Fitting a minibinder to an archaeal MazG domain

The target is the putative catalytic core domain of an archaeal MazG-type NTP pyrophosphohydrolase. The site is a mostly helical stretch where leucines, alanines and glycines sit among charged and polar side chains. The binding effects described here, like the structures behind them, are computed predictions rather than measurements.

The target sequence is MTDRARGVDDWMAHSGQQGLTDEGTPNGSWETMMCRVARFHHKHDFANPVNNGHDMGYRLALMLEELGELASAITKGKPKEEAAEELADVFILTLGNALAMKVDLEAEFHKKMDRIMTREAKRGNLGIRVTEYTGTD

The starting design, a 63-residue minibinder with three helices, is MSLFSLLLAFASSSSSGDRKEAKREMKETLEEMAKELRAALEMSGNKKGLEKLKKAEKTIDDV

Folding the sequences together gives this model.
Amino acid sequence: MTDRARGVDDWMAHSGQQGLTDEGTPNGSWETMMCRVARFHHKHDFANPVNNGHDMGYRLALMLEELGELASAITKGKPKEEAAEELADVFILTLGNALAMKVDLEAEFHKKMDRIMTREAKRGNLGIRVTEYTGTD
Amino acid sequence: MSLFSLLLAFASSSSSGDRKEAKREMKETLEEMAKELRAALEMSGNKKGLEKLKKAEKTIDDV
Repeated sequence: MTDRARGVDDWMAHSGQQGLTDEGTPNGSWETMMCRVARFHHKHDFANPVNNGHDMGYRLALMLEELGELASAITKGKPKEEAAEELADVFILTLGNALAMKVDLEAEFHKKMDRIMTREAKRGNLGIRVTEYTGTD
Repeated sequence: MSLFSLLLAFASSSSSGDRKEAKREMKETLEEMAKELRAALEMSGNKKGLEKLKKAEKTIDDV
């Protein structure tokens, strides 16, 4: 296992080789989360073109819906538990996008975090924003 | 600027005027994203994507 730019079938095979199951899934590991999402996609046959489950246009519409639900939960002052559920939905969709696109999202996450940690934060009218410094003069 | 940064700013705002502005900007950002996605889906003839986008647009309208 040297390439994590996997789709559903590759993650399912990886899960079998490593003995990962939903019943004994360790908390917090990237591998476990990707395998769980891959099993969800497998169960519903999302990779099949007739289902559109891996069509990125369709998935972006799904992402917008969940972002709307999260925004609604926040702006309407719903219980924190409801907002956390919507946030989890967005996260699960993001992991599913990695399956659909066959990208190594874990690597991209760490690469991005390394870059962010070298940037200065700016405070705007609406709160703190992380900005990209564009110049070495 | 990310939508998440706008949501966080809304939650931490100390005045009702600032909160209303953050909500408006957040809603406008979502609407712009939906509009651009709709155009792309129309150009590609993605009928199932367009059908799903209708639900997202309703949710955004309700923000």

The site runs from the target's Asn51 to its Lys76. Each step makes substitutions in the binder, starting from the best design so far, and is judged against that design.

What is the expected effect of Lys23→Leu/Ala34→Tyr? In the binder's second helix, Lys23 rests against the target's Thr75 and Ala34 grazes its Leu64. Binding is expected to diminish, so the starting design stays. The model cannot place this variant reliably, leaving no new contacts to read. Tyrosine may be too bulky for an alanine's place, though losing the lysine could also matter.

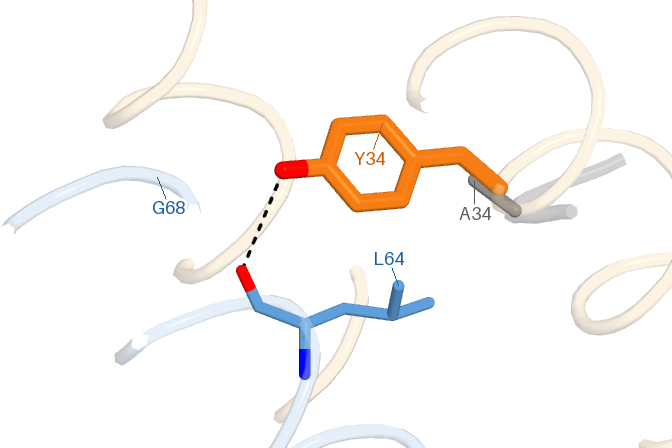
Ala34→Tyr near the target's Leu64 and Gly68, with the old side chain gray, the new one orange and target residues blue. Throughout, dashed lines are the polar contacts of just the one model drawn; only those that persist from model to model count as bonds in the text.

Would Leu37→Met/Leu41→Arg/Lys48→Phe make the binder hold the target any differently? Leu37 covers the target's Leu60 and Ala61, Leu41 its Gly57, and Lys48, in the third helix, its Asn52. Yes, the predicted hold is weaker, and the set is dropped. No dependable pose emerges. A charged arginine may suit the exposed backbone at the target's glycine less well than leucine does.

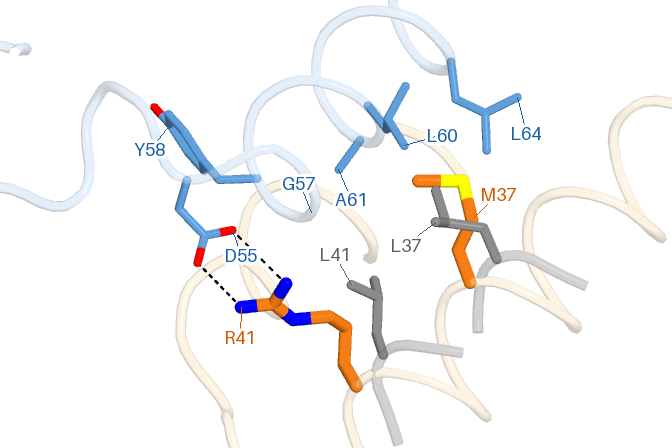
Leu37→Met and Leu41→Arg beside the target's Gly57, Leu60 and Ala61.

In the model, does Leu37→Val/Lys48→Arg/Leu53→Phe tighten or loosen the complex? Leu37 and Lys48 have the same partners as before, while Leu53 in the third helix brushes the target's Ala61 and Leu64. It loosens the complex and is discarded. The arrangement is uncertain, but a shorter valine and a larger phenylalanine could both upset the fit around the target's Ala61.

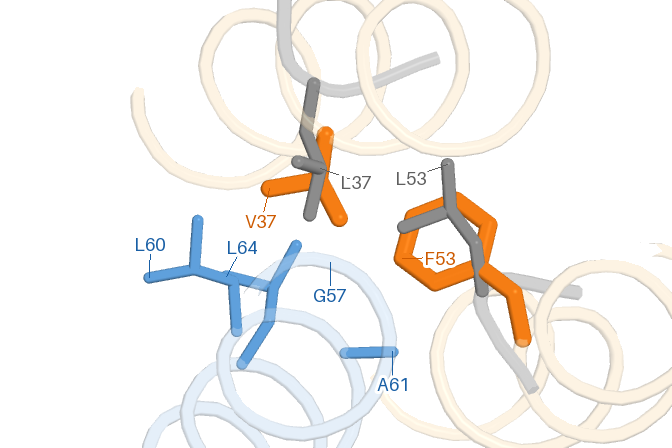
Leu37→Val and Leu53→Phe with the target's Leu60, Ala61 and Leu64.

Were the binder to carry Leu6→Phe/Leu37→Tyr, how would it fare? Leu6, in the first helix, has no regular partner on the target, whereas Leu37 lies on the target's Leu60 and Ala61. It would likely fare worse, so the starting design remains. Without a trustworthy structure, one guess is that tyrosine's broad ring and hydroxyl fit this greasy patch poorly.

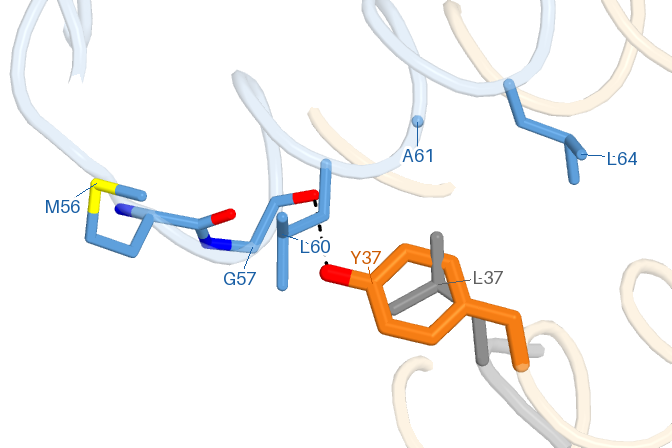
Leu37→Tyr facing the target's Leu60, Ala61 and Leu64.

Does Lys48→Phe/Gly49→Ala/Thr59→Val weaken predicted binding? Along the third helix, Lys48 meets the target's Asn52, Gly49 just reaches its Tyr58 and Ala61, and Thr59 lies over its Gly68 and Glu69. No, it strengthens it, and all three are carried forward. Phe48 adds the target's Tyr58 to its contact with Asn52, Ala49 nestles against the target's Gly57 and Tyr58, and Val59 keeps threonine's partners. Extra nonpolar contact plausibly helps, as may alanine's preference for helices, but the contributions cannot be separated.

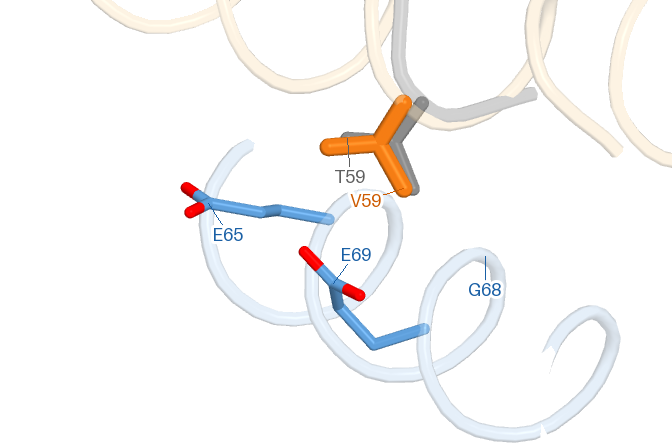
Thr59→Val alongside the target's Glu65, Gly68 and Glu69.

What should we expect from Leu30→Ala/Ala56→Ser/Val59→Ala? Leu30, in the second helix, skims the target's Leu67, Gly68 and Ala71. Ala56 sits against the target's Leu64 and Glu65, and Val59 against its Gly68 and Glu69. Binding is expected to fall sharply, and none is kept. The model finds no convincing placement. Trimming two side chains and making a third polar probably strips away nonpolar packing.

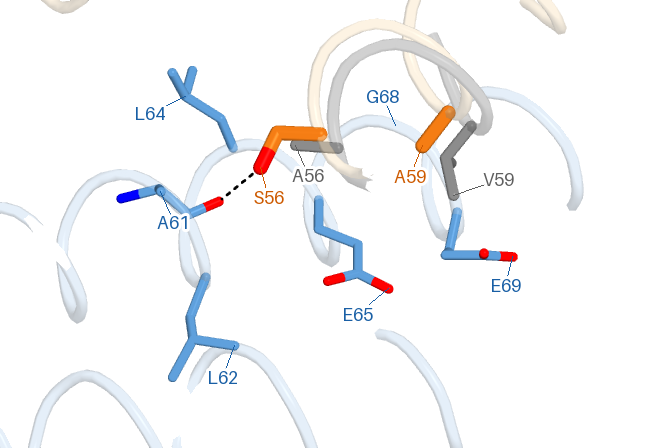
Ala56→Ser and Val59→Ala opposite the target's Leu64, Glu65, Gly68 and Glu69.

Would Phe48→Leu/Ala49→Lys/Leu53→Ala change the binder's grip? Phe48 touches the target's Asn52 and Tyr58, Ala49 its Gly57 and Tyr58, and Leu53 now its Ala61. Yes, the modelled grip is weaker, and the set is left behind. The pose is unresolved, but lysine could crowd the alanine's niche while the other substitutions remove nonpolar surface.

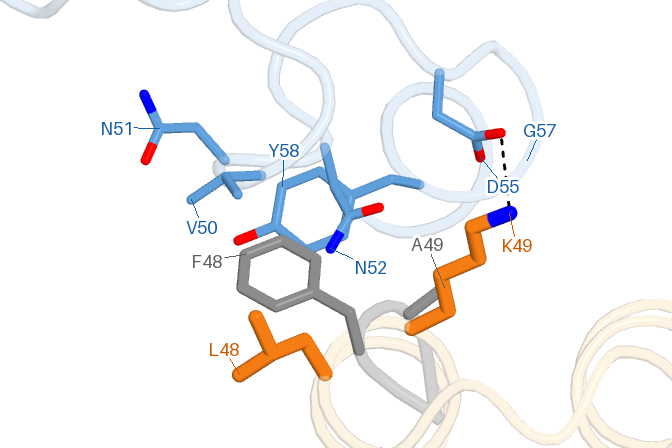
Ala49→Lys and Phe48→Leu near the target's Asn52, Gly57 and Tyr58.

Does Ala56→Asn/Asp62→Tyr make the modelled complex tighter or looser? Ala56 abuts the target's Leu64 and Glu65, and Asp62 forms a salt bridge and a backbone hydrogen bond with its Lys76. The complex is looser, so neither is kept. No reliable structure shows why, although tyrosine cannot form that salt bridge and asparagine may be too large or polar for its spot.

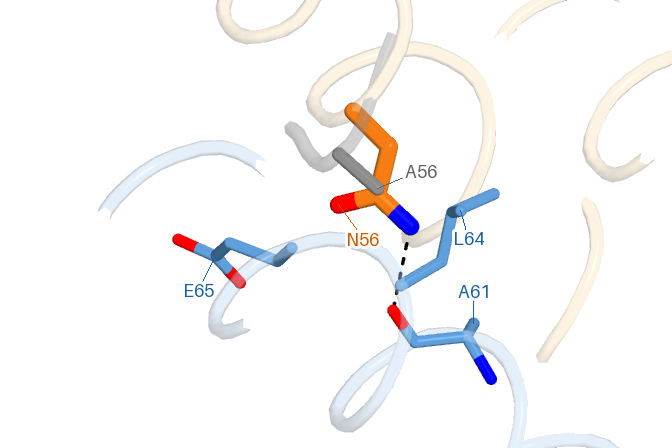
Ala56→Asn next to the target's Ala61, Leu64 and Glu65.

How would a binder with Lys23→Tyr/Leu37→Tyr fare? Lys23 leans on the target's Thr75, and Leu37 now spans its Leu60, Ala61 and Leu64. It would likely do worse, and is set aside with its pose unsettled. Tyr37 has now appeared in two losing combinations, which suggests a poor fit there without isolating it.

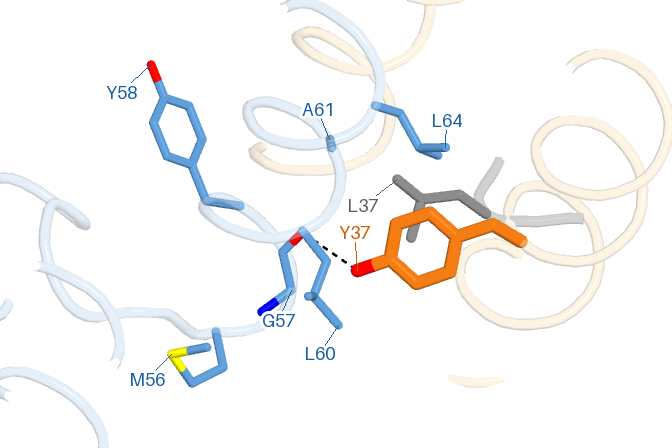
Leu37→Tyr by the target's Leu60, Ala61 and Leu64.

Does Lys23→Leu/Ala49→Tyr/Lys52→Asn weaken binding in the model? Lys23 meets the target's Thr75, and Ala49 its Gly57 and Tyr58. Lys52, in the third helix, stretches across the target's Tyr58, Ala61 and Leu62 and forms a salt bridge with its Glu65. Yes, by a lot, and the set is rejected. The docking is uncertain. Tyrosine may overfill position 49, and asparagine may be too short to cover what Lys52 does.

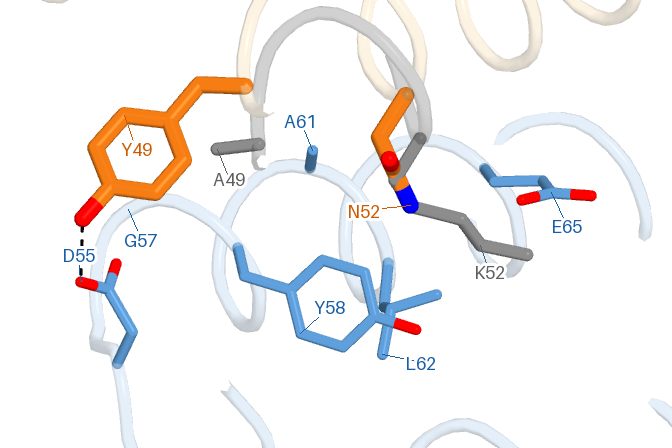
Ala49→Tyr and Lys52→Asn among the target's Gly57, Tyr58, Ala61, Leu62 and Glu65.

What effect is expected from Leu3→Phe/Ala11→Ile/Lys52→Gln? In the first helix, Leu3 touches the target's Leu67 and Ala11 has no lasting contact. Lys52 still lies across the target's Tyr58, Ala61 and Leu62 and pairs with its Glu65. Binding is expected to improve, and all three are adopted.

Phe3 reaches the target's Ala71 as well as Leu67, while the binder's Leu7 gains contact with the target's Ile74 and Ile11 grazes it. Gln52 keeps lysine's packing and hydrogen bonds to the target's Glu65. The binder's Lys55 loses its contact and salt bridge with that glutamate, and its Leu53 slips off the target's Ala61. Those salt bridges appear dispensable here, perhaps offset by broader nonpolar coverage from the first helix.

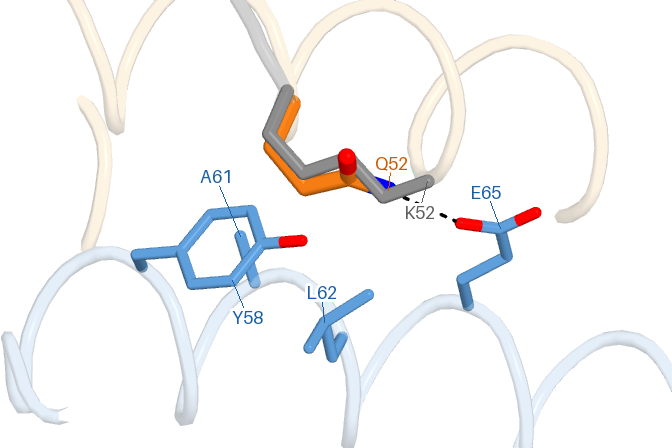
Lys52→Gln with the target's Tyr58, Ala61, Leu62 and Glu65.

Would Ser5→Glu/Asp61→Asn/Val63→Ile alter how the binder holds on? Ser5 and Asp61 make no consistent contact, and Val63, at the chain's end, touches the target's Gly68 and Ala71. Yes, it is predicted to hold more strongly, and the set is kept. Glu5 comes marginally into contact with the target's Arg129, Asn61 stays clear, and Ile63 retains only the target's Gly68. The binder's Leu30 settles against the target's Leu67. That packing may help, but the contacts offer only a partial explanation.

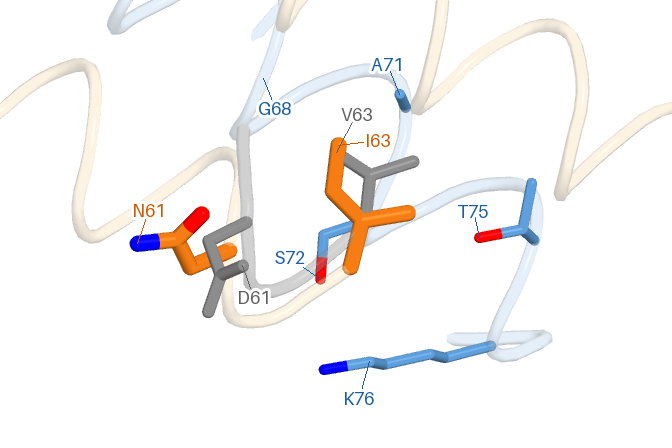
Val63→Ile and Asp61→Asn near the target's Gly68, Ala71 and Lys76.

In the model, does Ser12→Ala/Ala22→Leu tighten or loosen the complex? Ser12 in the first helix and Ala22 in the second have no regular target partners. It tightens the complex, and both carry forward. Neither new residue engages the target, and the binder's Met26 loses contact with the target's Ala71, so the contacts do not explain the gain. A steadier binder fold is one possibility.

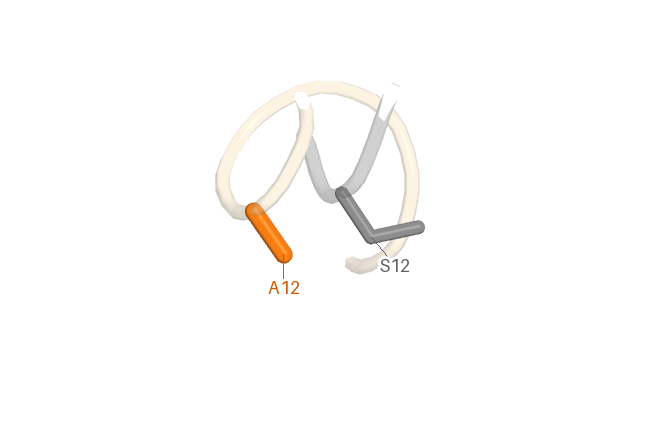
Ser12→Ala, with no target residue close enough to be drawn.

With Met1→Gln/Leu8→Ser, how would the binder fare? Neither Met1, at the start of the chain, nor Leu8, in the first helix, stays in touch with the target. It would likely be on par with the best design so far, which remains in place. The replacements also stay off the target, consistent with the lack of change.

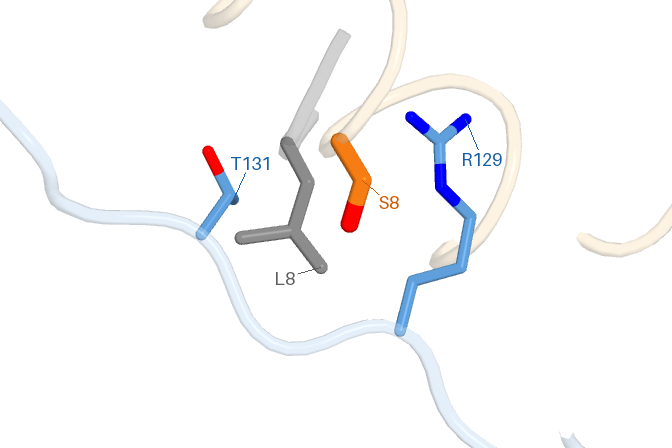
Leu8→Ser with the target's Arg129 and Thr131.

Does Lys23→Gln/Met33→Phe/Leu37→Ser weaken predicted binding? In the second helix, Lys23 contacts the target's Thr75, Met33 its Leu64, and Leu37 its Leu60, Ala61 and Leu64. Yes, severely, and the set is dropped. Gln23 keeps its contact and adds a hydrogen bond to the target's Thr75, Phe33 still meets its Leu64, and the binder's Ile63 picks up its Ala71. Ser37, however, only brushes the target's Leu64. Uncovering that nonpolar patch is the likeliest cost.

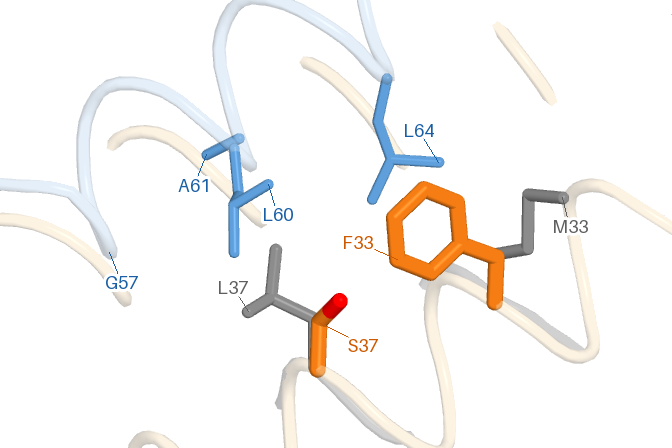
Leu37→Ser and Met33→Phe over the target's Leu60, Ala61 and Leu64.

What is Leu30→His/Leu53→Asn/Ile63→Val expected to do? Leu30 rests on the target's Leu67, Leu53 is back against its Ala61, and Ile63 lies on its Gly68. It is expected to diminish binding greatly, and is not kept. The model offers no firm pose. Valine served at position 63 in earlier designs, so suspicion falls on the polar replacements for the leucines, which may support the binder's core as well as the interface.

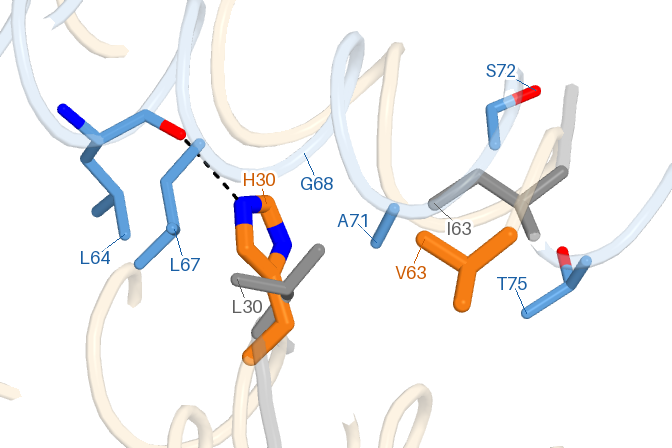
Ile63→Val and Leu30→His around the target's Leu67, Gly68 and Ala71.

Would Glu5→Gln/Leu41→Gln/Ala49→Ser leave the binder binding any differently? Glu5 now grazes the target's Val130, Leu41 covers its Gly57, and Ala49 meets its Gly57 and Tyr58. Yes, more weakly by prediction, so the set is discarded. Gln5 loses touch, and Gln41 hydrogen bonds to the backbone of the target's Gly57. Ser49 bonds to the target's Asp55 and to the backbone of its Tyr58, which it still lies against, while the binder's Phe48 loses that tyrosine. The hydrogen bonds apparently do not repay the lost packing, perhaps because polar groups must shed water to form them.

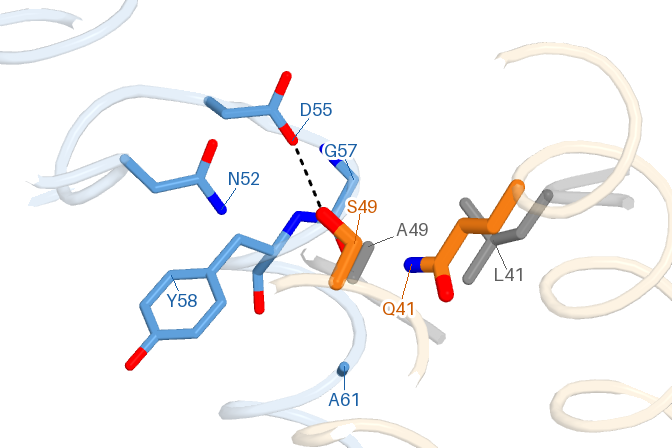
Ala49→Ser and Leu41→Gln beside the target's Asp55, Gly57 and Tyr58.

Does Leu8→Ser/Lys20→Ala/Glu31→Gln tighten or loosen the modelled complex? Leu8 in the first helix and Lys20 and Glu31 in the second all lack persistent target contacts. It tightens the complex, and all three are kept. The new residues stay off the target too, so the contacts give no reason. Ser8 was part of a neutral pair earlier, which hints at the other substitutions without proving their role.

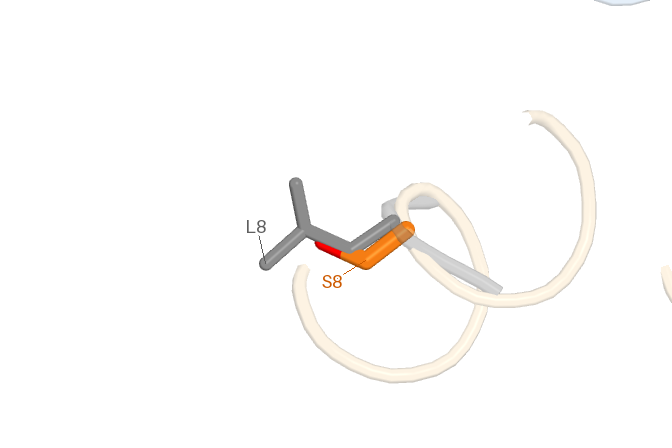
Leu8→Ser, with no target residue near enough to show.

That variant is the best overall, predicted to bind far better than the starting design and with a confidently modelled interface. Its sequence is MSFFELLSAFIASSSSGDRAELKREMKETLQEMAKELRAALEMSGNKFALEQLKKAEKVINDI

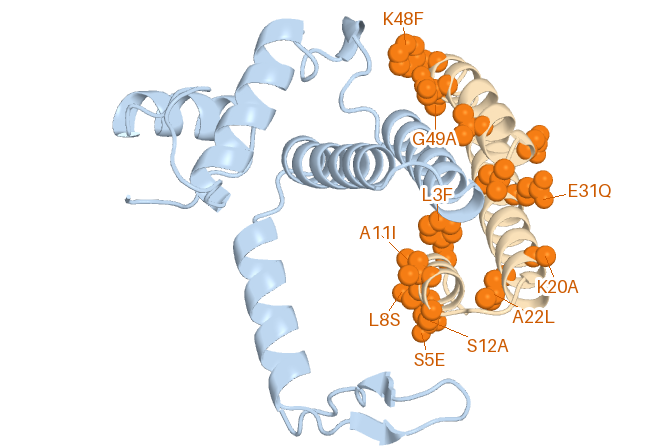
The whole final complex, with the target pale blue, the binder pale orange and side chains that differ from the start as orange spheres.

The predictions favor a long, largely nonpolar face for this target, though no substitution was tested alone. The binder's Phe3, Phe4, Leu7, Phe10 and Ile11 supply large hydrophobic side chains for the target's Leu67, Leu70, Ala71, Ile74 and Thr75. In the middle, they favor leucines at binder positions 30, 37, 41 and 53, alongside Met33, covering the target from Gly57 to Leu67. Every variant that replaces one of those leucines scores worse in the model.

On the third helix, the predictions favor Phe48 against the target's Tyr58, small alanines at binder positions 49 and 56, and branched nonpolar Val59 and Ile63 over the target's Gly68. The polar contacts to preserve run from the binder's Asn46 to the target's Asp55, from its Gln52 to the target's Glu65, and from its Asp62 to the target's Lys76, with the binder's Lys23 resting on the target's Thr75. The predictions argue against bulky or polar residues at the small alanine positions, against shrinking the central leucines or making them aromatic, and against trading nonpolar packing for extra hydrogen bonds.